Biochemist: The target is a C-type lectin domain-containing protein from Percomorphaceae, possibly just one domain of it.

Target sequence: QNFYRWKKYMMEALVCLSLLQTGVSLDLRCSGPDWYEFADFCYKPFQDKKTWHDAQTACRNLGADLVSIHNQEEEDFLSLYSKGTSKWIGLKRNPTEGGYSWSDGTPVSHTNWGYGEPNDHEGREECVEMVSSTNGTFSWWNDLNCDAHQDWICRITKGKNPILPPVPPSPVPGK

Starting nanobody: QVQLQESGGGLVQAGGSLRLSCAASGNDFKYYKYGWYRQAPGKEREFVAAIRWNGGTKYADSVKGRFTISRDNAKNTVYLQMNSLKPEDTAVYYCASRAGAYWGQGTQVTVSS

This is the structural model for those sequences.
Amino acid sequence: QNFYRWKKYMMEALVCLSLLQTGVSLDLRCSGPDWYEFADFCYKPFQDKKTWHDAQTACRNLGADLVSIHNQEEEDFLSLYSKGTSKWIGLKRNPTEGGYSWSDGTPVSHTNWGYGEPNDHEGREECVEMVSSTNGTFSWWNDLNCDAHQDWICRITKGKNPILPPVPPSPVPGK
Amino acid sequence: QVQLQESGGGLVQAGGSLRLSCAASGNDFKYYKYGWYRQAPGKEREFVAAIRWNGGTKYADSVKGRFTISRDNAKNTVYLQMNSLKPEDTAVYYCASRAGAYWGQGTQVTVSS
Repeated sequence: QNFYRWKKYMMEALVCLSLLQTGVSLDLRCSGPDWYEFADFCYKPFQDKKTWHDAQTACRNLGADLVSIHNQEEEDFLSLYSKGTSKWIGLKRNPTEGGYSWSDGTPVSHTNWGYGEPNDHEGREECVEMVSSTNGTFSWWNDLNCDAHQDWICRITKGKNPILPPVPPSPVPGK
Repeated sequence: QVQLQESGGGLVQAGGSLRLSCAASGNDFKYYKYGWYRQAPGKEREFVAAIRWNGGTKYADSVKGRFTISRDNAKNTVYLQMNSLKPEDTAVYYCASRAGAYWGQGTQVTVSS
């Protein structure tokens, strides 16, 4: 059900129209379709199912990285965009150094591990998914084999334009 | 999504053995870890054992040496072999995956004196 996404889109559109009517600039907005603004960042969910490493590469090809999550407000926002699904997030256990680190190199300060997680991660490569409740109102983290195929979320700094793939030819009838 | 179905519970005398099974649906079984948890009347649910995709296992101190968790990726099934059962092991046993996103309905284990 996309009711919450529709309401969010409508609220954002109304704010944007109001600011344009007043002449206020929105220079630090997210560029491109399906990039959603939260705080200083833009986020884009993908549903093409990839391994963690392929998802990381896909984000980096756009100039972004797999999402990192640094507080509960950011967690809650991402959960609403992921309701009823699991998404790769940028957290991965380093088998050489131990511990978990974000793909984008930002420090790990917030965690949201689910029941019984993490458990036994010494010396093993493990990747992390965010599992979102059916209505998106809460989420938790689970580590799993990095070769699983999952949806993912990319994150990029607000104001930085993603590197867009070539525009495919428009599917125009009779052309 | 994932559906988990436990079986193999029942009544057993102290010192006896039971084997629980947890059948999982879906195509992704081999990539996930699974755990067994239990809840006795009036108590909170507690961890029993877990098994990872690579075969690594973890046990609660109360069951180490008596219980063995295993998995069969071809059958999408997790097992809990329970030996040397004690009355304290009486509980409803639950299979869980994905950090508690998916739980089975539970199977009763009753250990009589």

Where does the binder sit?

Structural biologist: Across strands and loops rich in acidic residues, including target E117, E126, E129 and D143, with nonpolar surface at Y115, V131, W140 and L144. Numbering is sequential along each chain, without an antibody scheme. All structures and binding effects here are computed, and none has been tested experimentally.

Biochemist: The first step is W53H, in the binder's CDR2. What happens?

Structural biologist: W53 rests against target E126, D143, L144 and N145. The replacement is predicted to impair binding. No reliable pose emerges, but histidine may be too small to cover that patch.

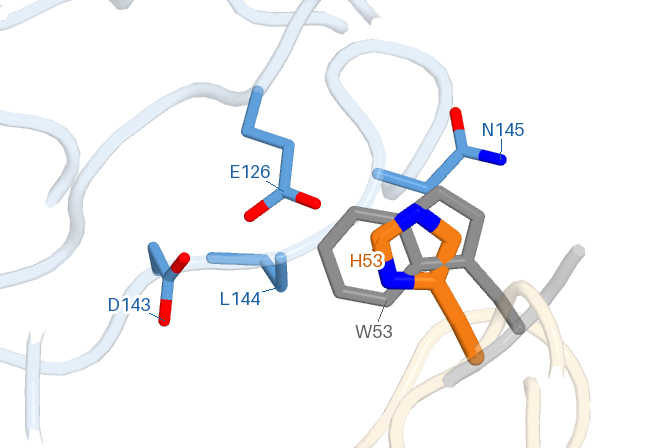
W53H is shown beside target E126, D143, L144 and N145, with the old side chain gray, the new one orange and target residues blue. Each close-up shows one of several predicted models, with close polar atoms joined by dashes; some don't hold up in repeat predictions, and the text doesn't count them.

Biochemist: And G100I, in CDR3?

Structural biologist: G100 only grazes target Y115. Predicted binding is essentially unchanged, so the starting design stays. Isoleucine settles against Y115, but binder A99 and W103 lose their contacts with that residue, perhaps cancelling the gain.

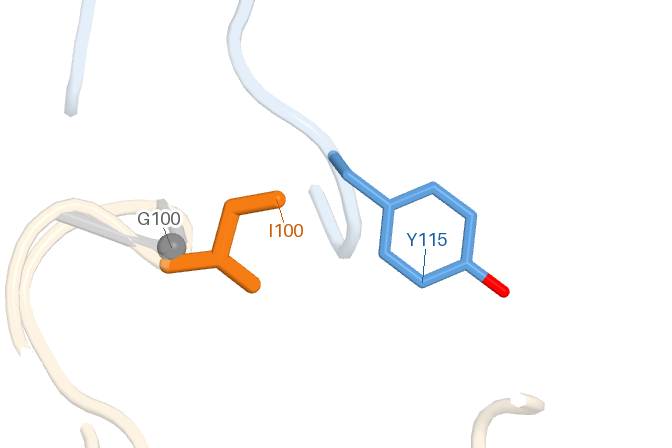
G100I is shown with target Y115.

Biochemist: What about K33T, in CDR1?

Structural biologist: K33 forms salt bridges with target E117 and D143 and touches N119. The calculation disfavors threonine and cannot place the binder confidently. A short, neutral side chain presumably leaves those acids without a partner.

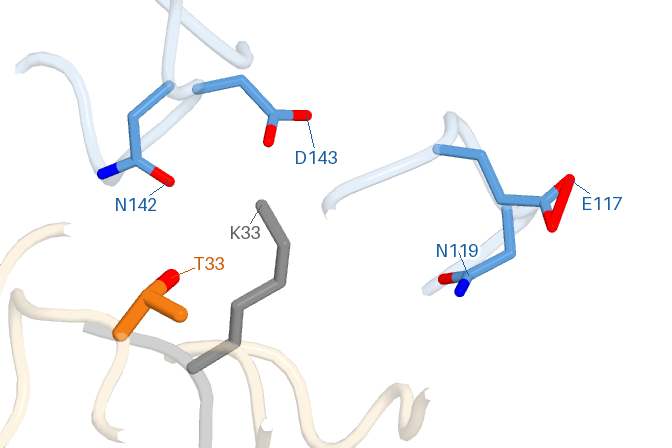
K33T appears beside target E117, N119 and D143.

Biochemist: How does D28N+G100M fare?

Structural biologist: Binder D28 has no stable contact, and G100 just brushes target Y115. The modelled interface improves, making this the running best. N28 meets target A148 and hydrogen-bonds to the H149 backbone, while M100 lies against Y115. Binder Y32 also gains a hydrogen bond to target E129, although some contacts elsewhere disappear. Either replacement could be responsible.

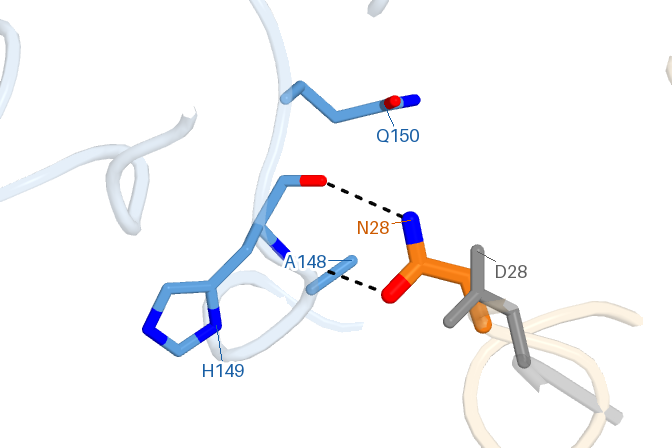
D28N is shown near target A148, H149 and Q150.

Biochemist: From there, what does Y32Q+R98W do?

Structural biologist: Y32 hydrogen-bonds to target E129 and Q150 and leans on L144; R98 hydrogen-bonds to target S86. The pair is predicted to bind far worse, with no dependable pose. Lost polar contacts or tryptophan's bulk might explain it, but the effects cannot be separated.

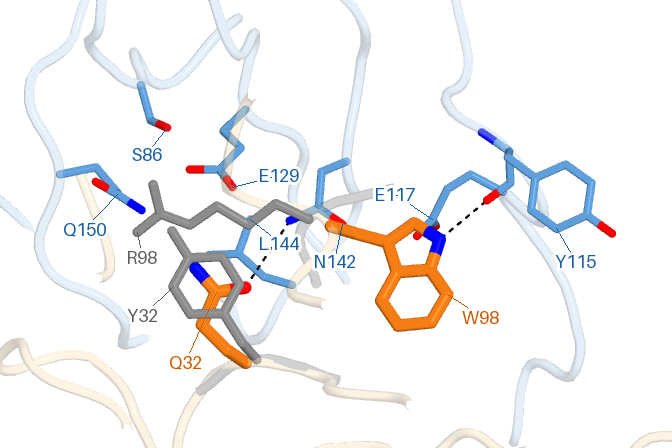
Y32Q+R98W appears with target S86, E129, L144 and Q150.

Biochemist: And Y31Q, in CDR1?

Structural biologist: Y31 lies along target N145, D147 and A148, with a backbone hydrogen bond to N145. The replacement is computed to be unfavorable. Glutamine keeps that bond but loses D147, suggesting that the ring's coverage contributes.

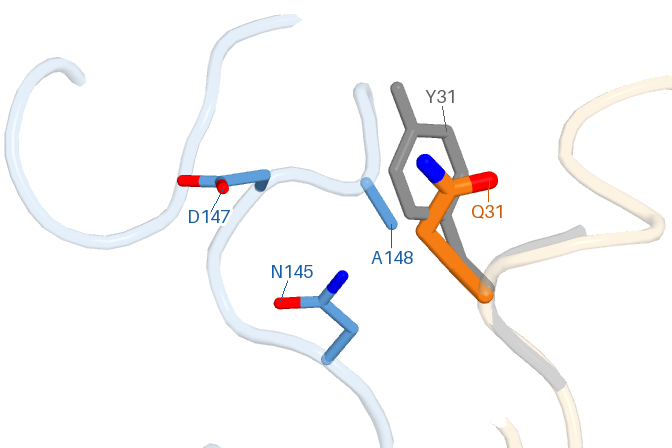
Y31Q is shown beside target N145, D147 and A148.

Biochemist: What about Y32K+N54K?

Structural biologist: Y32 engages target E129, L144 and Q150, while N54, in CDR2, touches target R124. The modelled interface deteriorates. The binder shifts, K32 scarcely reaches L144, and K54 finds no lasting partner. Repulsion from R124 or loss of the tyrosine could contribute.

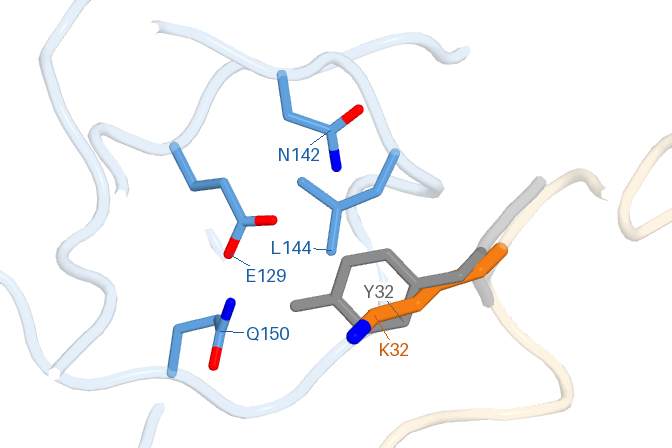
Y32K is shown with target E129, L144 and Q150.

Biochemist: How about Y32N+W53F?

Structural biologist: Both original rings touch target L144, with Y32 also reaching E129 and Q150, and W53 reaching E126, D143 and N145. The calculation strongly disfavors this step, and the pose is uncertain. Shrinking both side chains may remove too much packing.

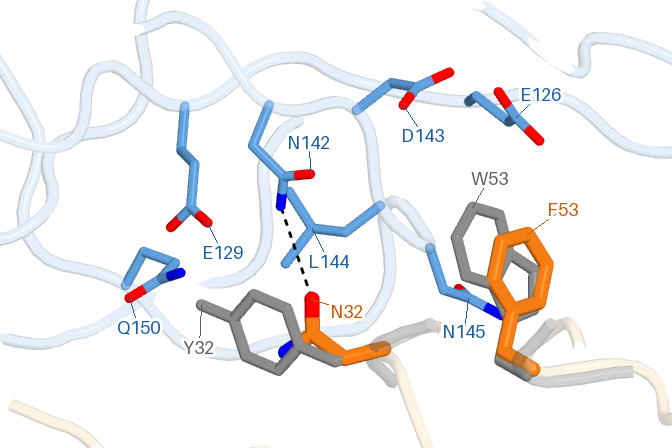
Y32N+W53F appears among target E126, E129, D143, L144 and Q150.

Biochemist: And W53Y alone?

Structural biologist: The tryptophan covers target E126 and D143 through N145. Tyrosine is predicted to bind worse. It hydrogen-bonds to target E126 and the E125 backbone but loses D143, so new polar bonds apparently cannot replace the broader ring.

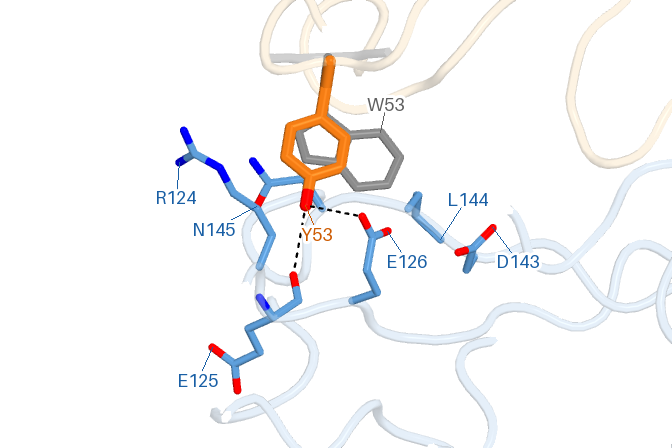
W53Y is shown near target E125, E126, D143, L144 and N145.

Biochemist: What does N54S do?

Structural biologist: N54 sits against target R124. Serine is predicted to improve binding and joins the running best. It retains R124 and hydrogen-bonds to target E122, while binder K33 and R52 gain hydrogen bonds to target N119. The smaller side chain may let these loops fit more closely.

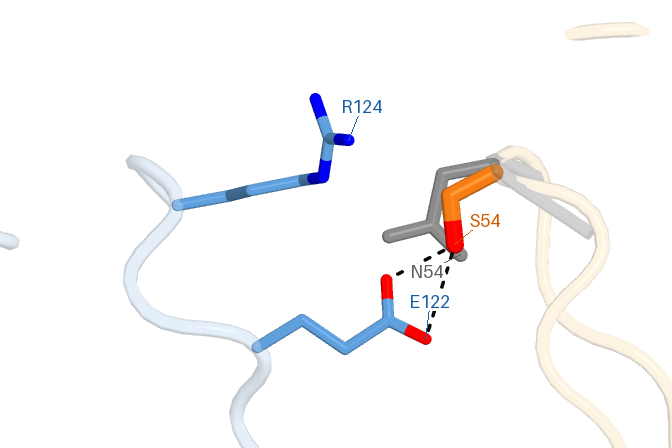
N54S appears with target E122 and R124.

Biochemist: What about K33R?

Structural biologist: K33 pairs with target E117 and D143 and now hydrogen-bonds to N119. Arginine is computed to be unfavorable. It keeps both salt bridges and adds target E126, but binder R52 loses its own bridge to E126. The two arginines may compete, so positive charge alone seems insufficient.

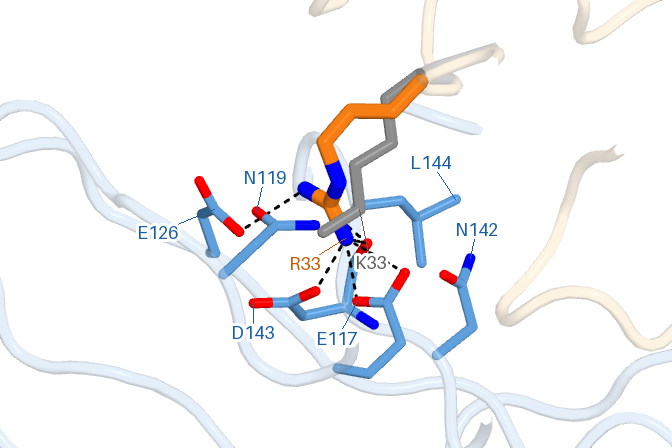
K33R is shown among target E117, N119, E126 and D143.

Biochemist: And Y32L?

Structural biologist: Y32 bonds to target E129 and Q150 and contacts L144. The calculation finds little difference, so tyrosine stays. Leucine retains only L144, while binder N28 picks up target Q150 and binder R98 presses against E129. Nonpolar packing may suffice when neighbors compensate.

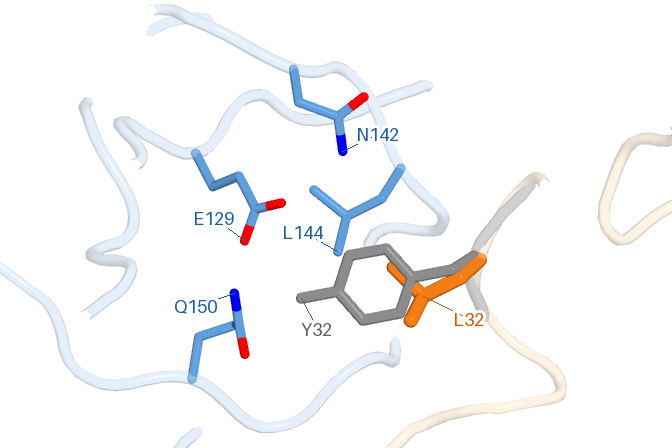
Y32L appears beside target E129, L144 and Q150.

Biochemist: How does R98Y fare, in CDR3?

Structural biologist: R98 currently has a salt bridge to target E129, a hydrogen bond to S86 and contact with V131. The modelled interface deteriorates. Tyrosine keeps V131 and makes a backbone hydrogen bond with target W140, but loses the E129 and S86 interactions, which probably matter more.

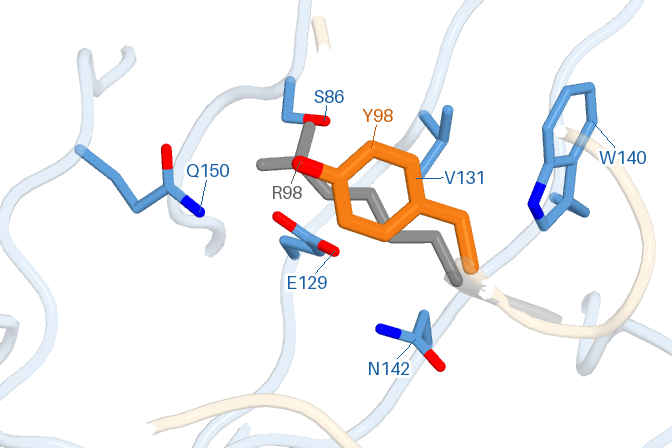
R98Y is shown with target S86, E129, V131 and W140.

Biochemist: What about A101F, in the same loop?

Structural biologist: A101 hardly reaches target V131 and W140. Phenylalanine is favored by the calculation and enters the running best. Its ring nestles among target V131, S132, S133, F138, S139 and W140, plausibly burying surface that alanine leaves open. Binder R52 also gains a salt bridge to target D120.

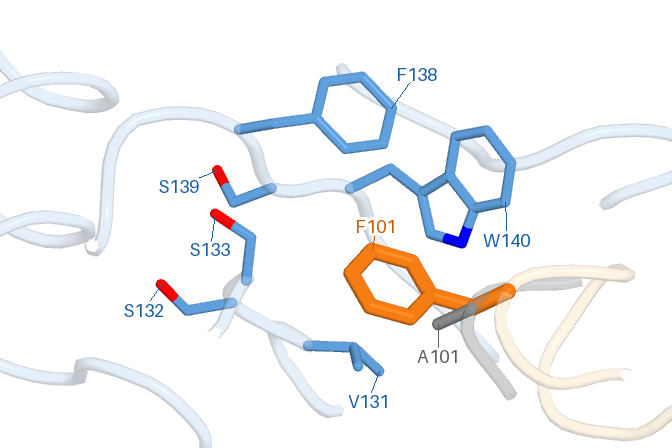
A101F appears among target V131, S132, S133, F138, S139 and W140.

Biochemist: And Y31D?

Structural biologist: Y31 still lines target N145, D147 and A148. Predicted binding stays about level, and the running best stands. Aspartate loses D147, as glutamine does, but keeps the backbone bond and adds another hydrogen bond to N145, which may offset the missing ring.

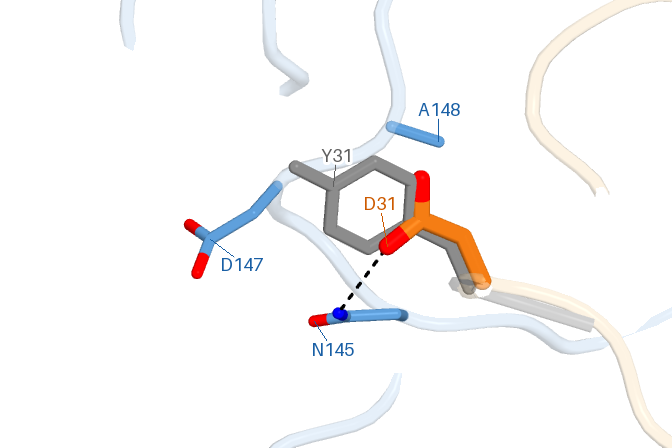
Y31D is shown near target N145, D147 and A148.

Biochemist: What happens with N28D, restoring the starting residue?

Structural biologist: N28 contacts target A148 and the H149 backbone. The reversal is predicted to impair binding. Aspartate keeps the H149 bond but loses A148, and its charge may suit this acidic surface poorly. That supports a contribution from N28 in the earlier pair, leaving M100's share unknown.

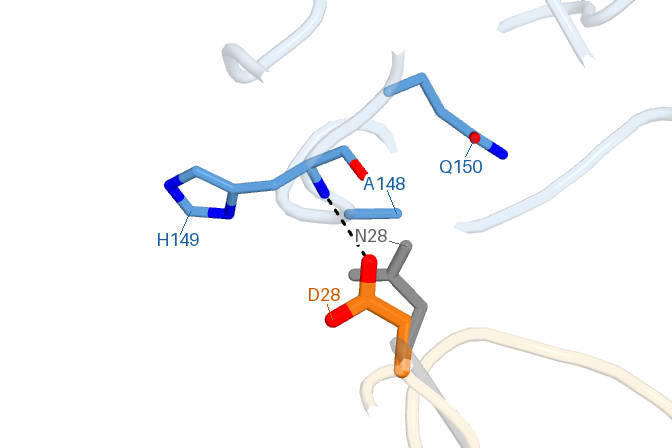
N28D appears with target A148, H149 and Q150.

Biochemist: How about W53S?

Structural biologist: W53 still spans target E126, D143, L144 and N145. With serine, the design is predicted to bind much worse. S53 merely skims target D120, R124 and N145, consistent with this patch needing a broad ring.

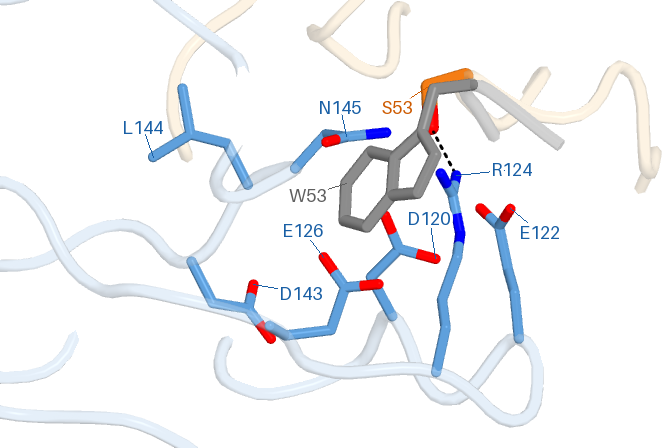
W53S is shown among target D120, R124, E126, D143, L144 and N145.

Biochemist: And Y31H+K33I?

Structural biologist: Y31 touches target N145, D147 and A148; K33 engages target E117, N119 and D143. The calculation disfavors the pair. Histidine preserves the tyrosine's contacts and adds a hydrogen bond to N145, whereas isoleucine loses both salt bridges. K33I is the likelier cause, though this step does not isolate it.

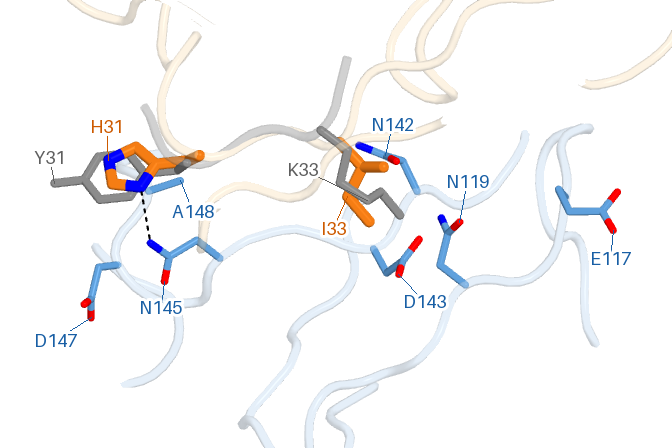
Y31H+K33I appears beside target E117, N119, D143, N145, D147 and A148.

Biochemist: Which design comes out best overall?

Structural biologist: The one carrying D28N+N54S+G100M+A101F. It is predicted to bind far better than the start, and its interface is modelled with confidence.

Final sequence: QVQLQESGGGLVQAGGSLRLSCAASGNNFKYYKYGWYRQAPGKEREFVAAIRWSGGTKYADSVKGRFTISRDNAKNTVYLQMNSLKPEDTAVYYCASRAMFYWGQGTQVTVSS

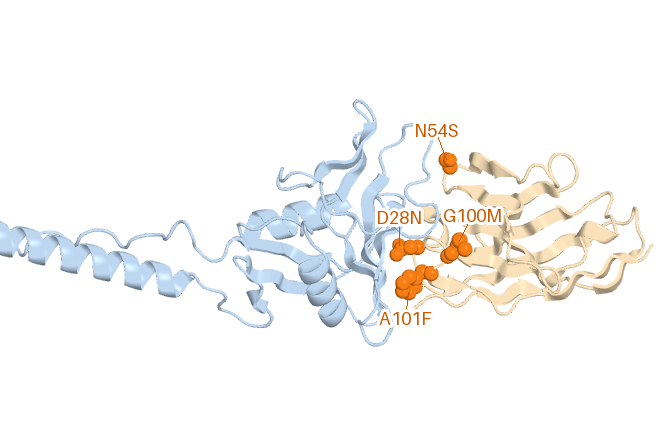
The final complex shows the target in pale blue and the binder in pale orange, with side chains that differ from the start as orange spheres.

Biochemist: So what does this target want from a binder?

Structural biologist: The predictions favor broad rings alongside well-placed positive charges. Binder W53 covers the patch around target L144, and binder F101 covers target V131 and W140. Lysine at binder position 33 pairs with target E117 and D143, and arginine at 98 with target E129.

Around these, they favor neutral polar residues: asparagine at 28 for target A148 and H149, and serine at 54 for target E122. Position 32 accepts tyrosine or leucine, position 31 accepts tyrosine or aspartate, and methionine at 100 fits against target Y115 without a demonstrated benefit of its own.

They argue against shrinking W53, exchanging K33 even for arginine, making R98 aromatic, placing glutamine at 31 or returning an acid to 28.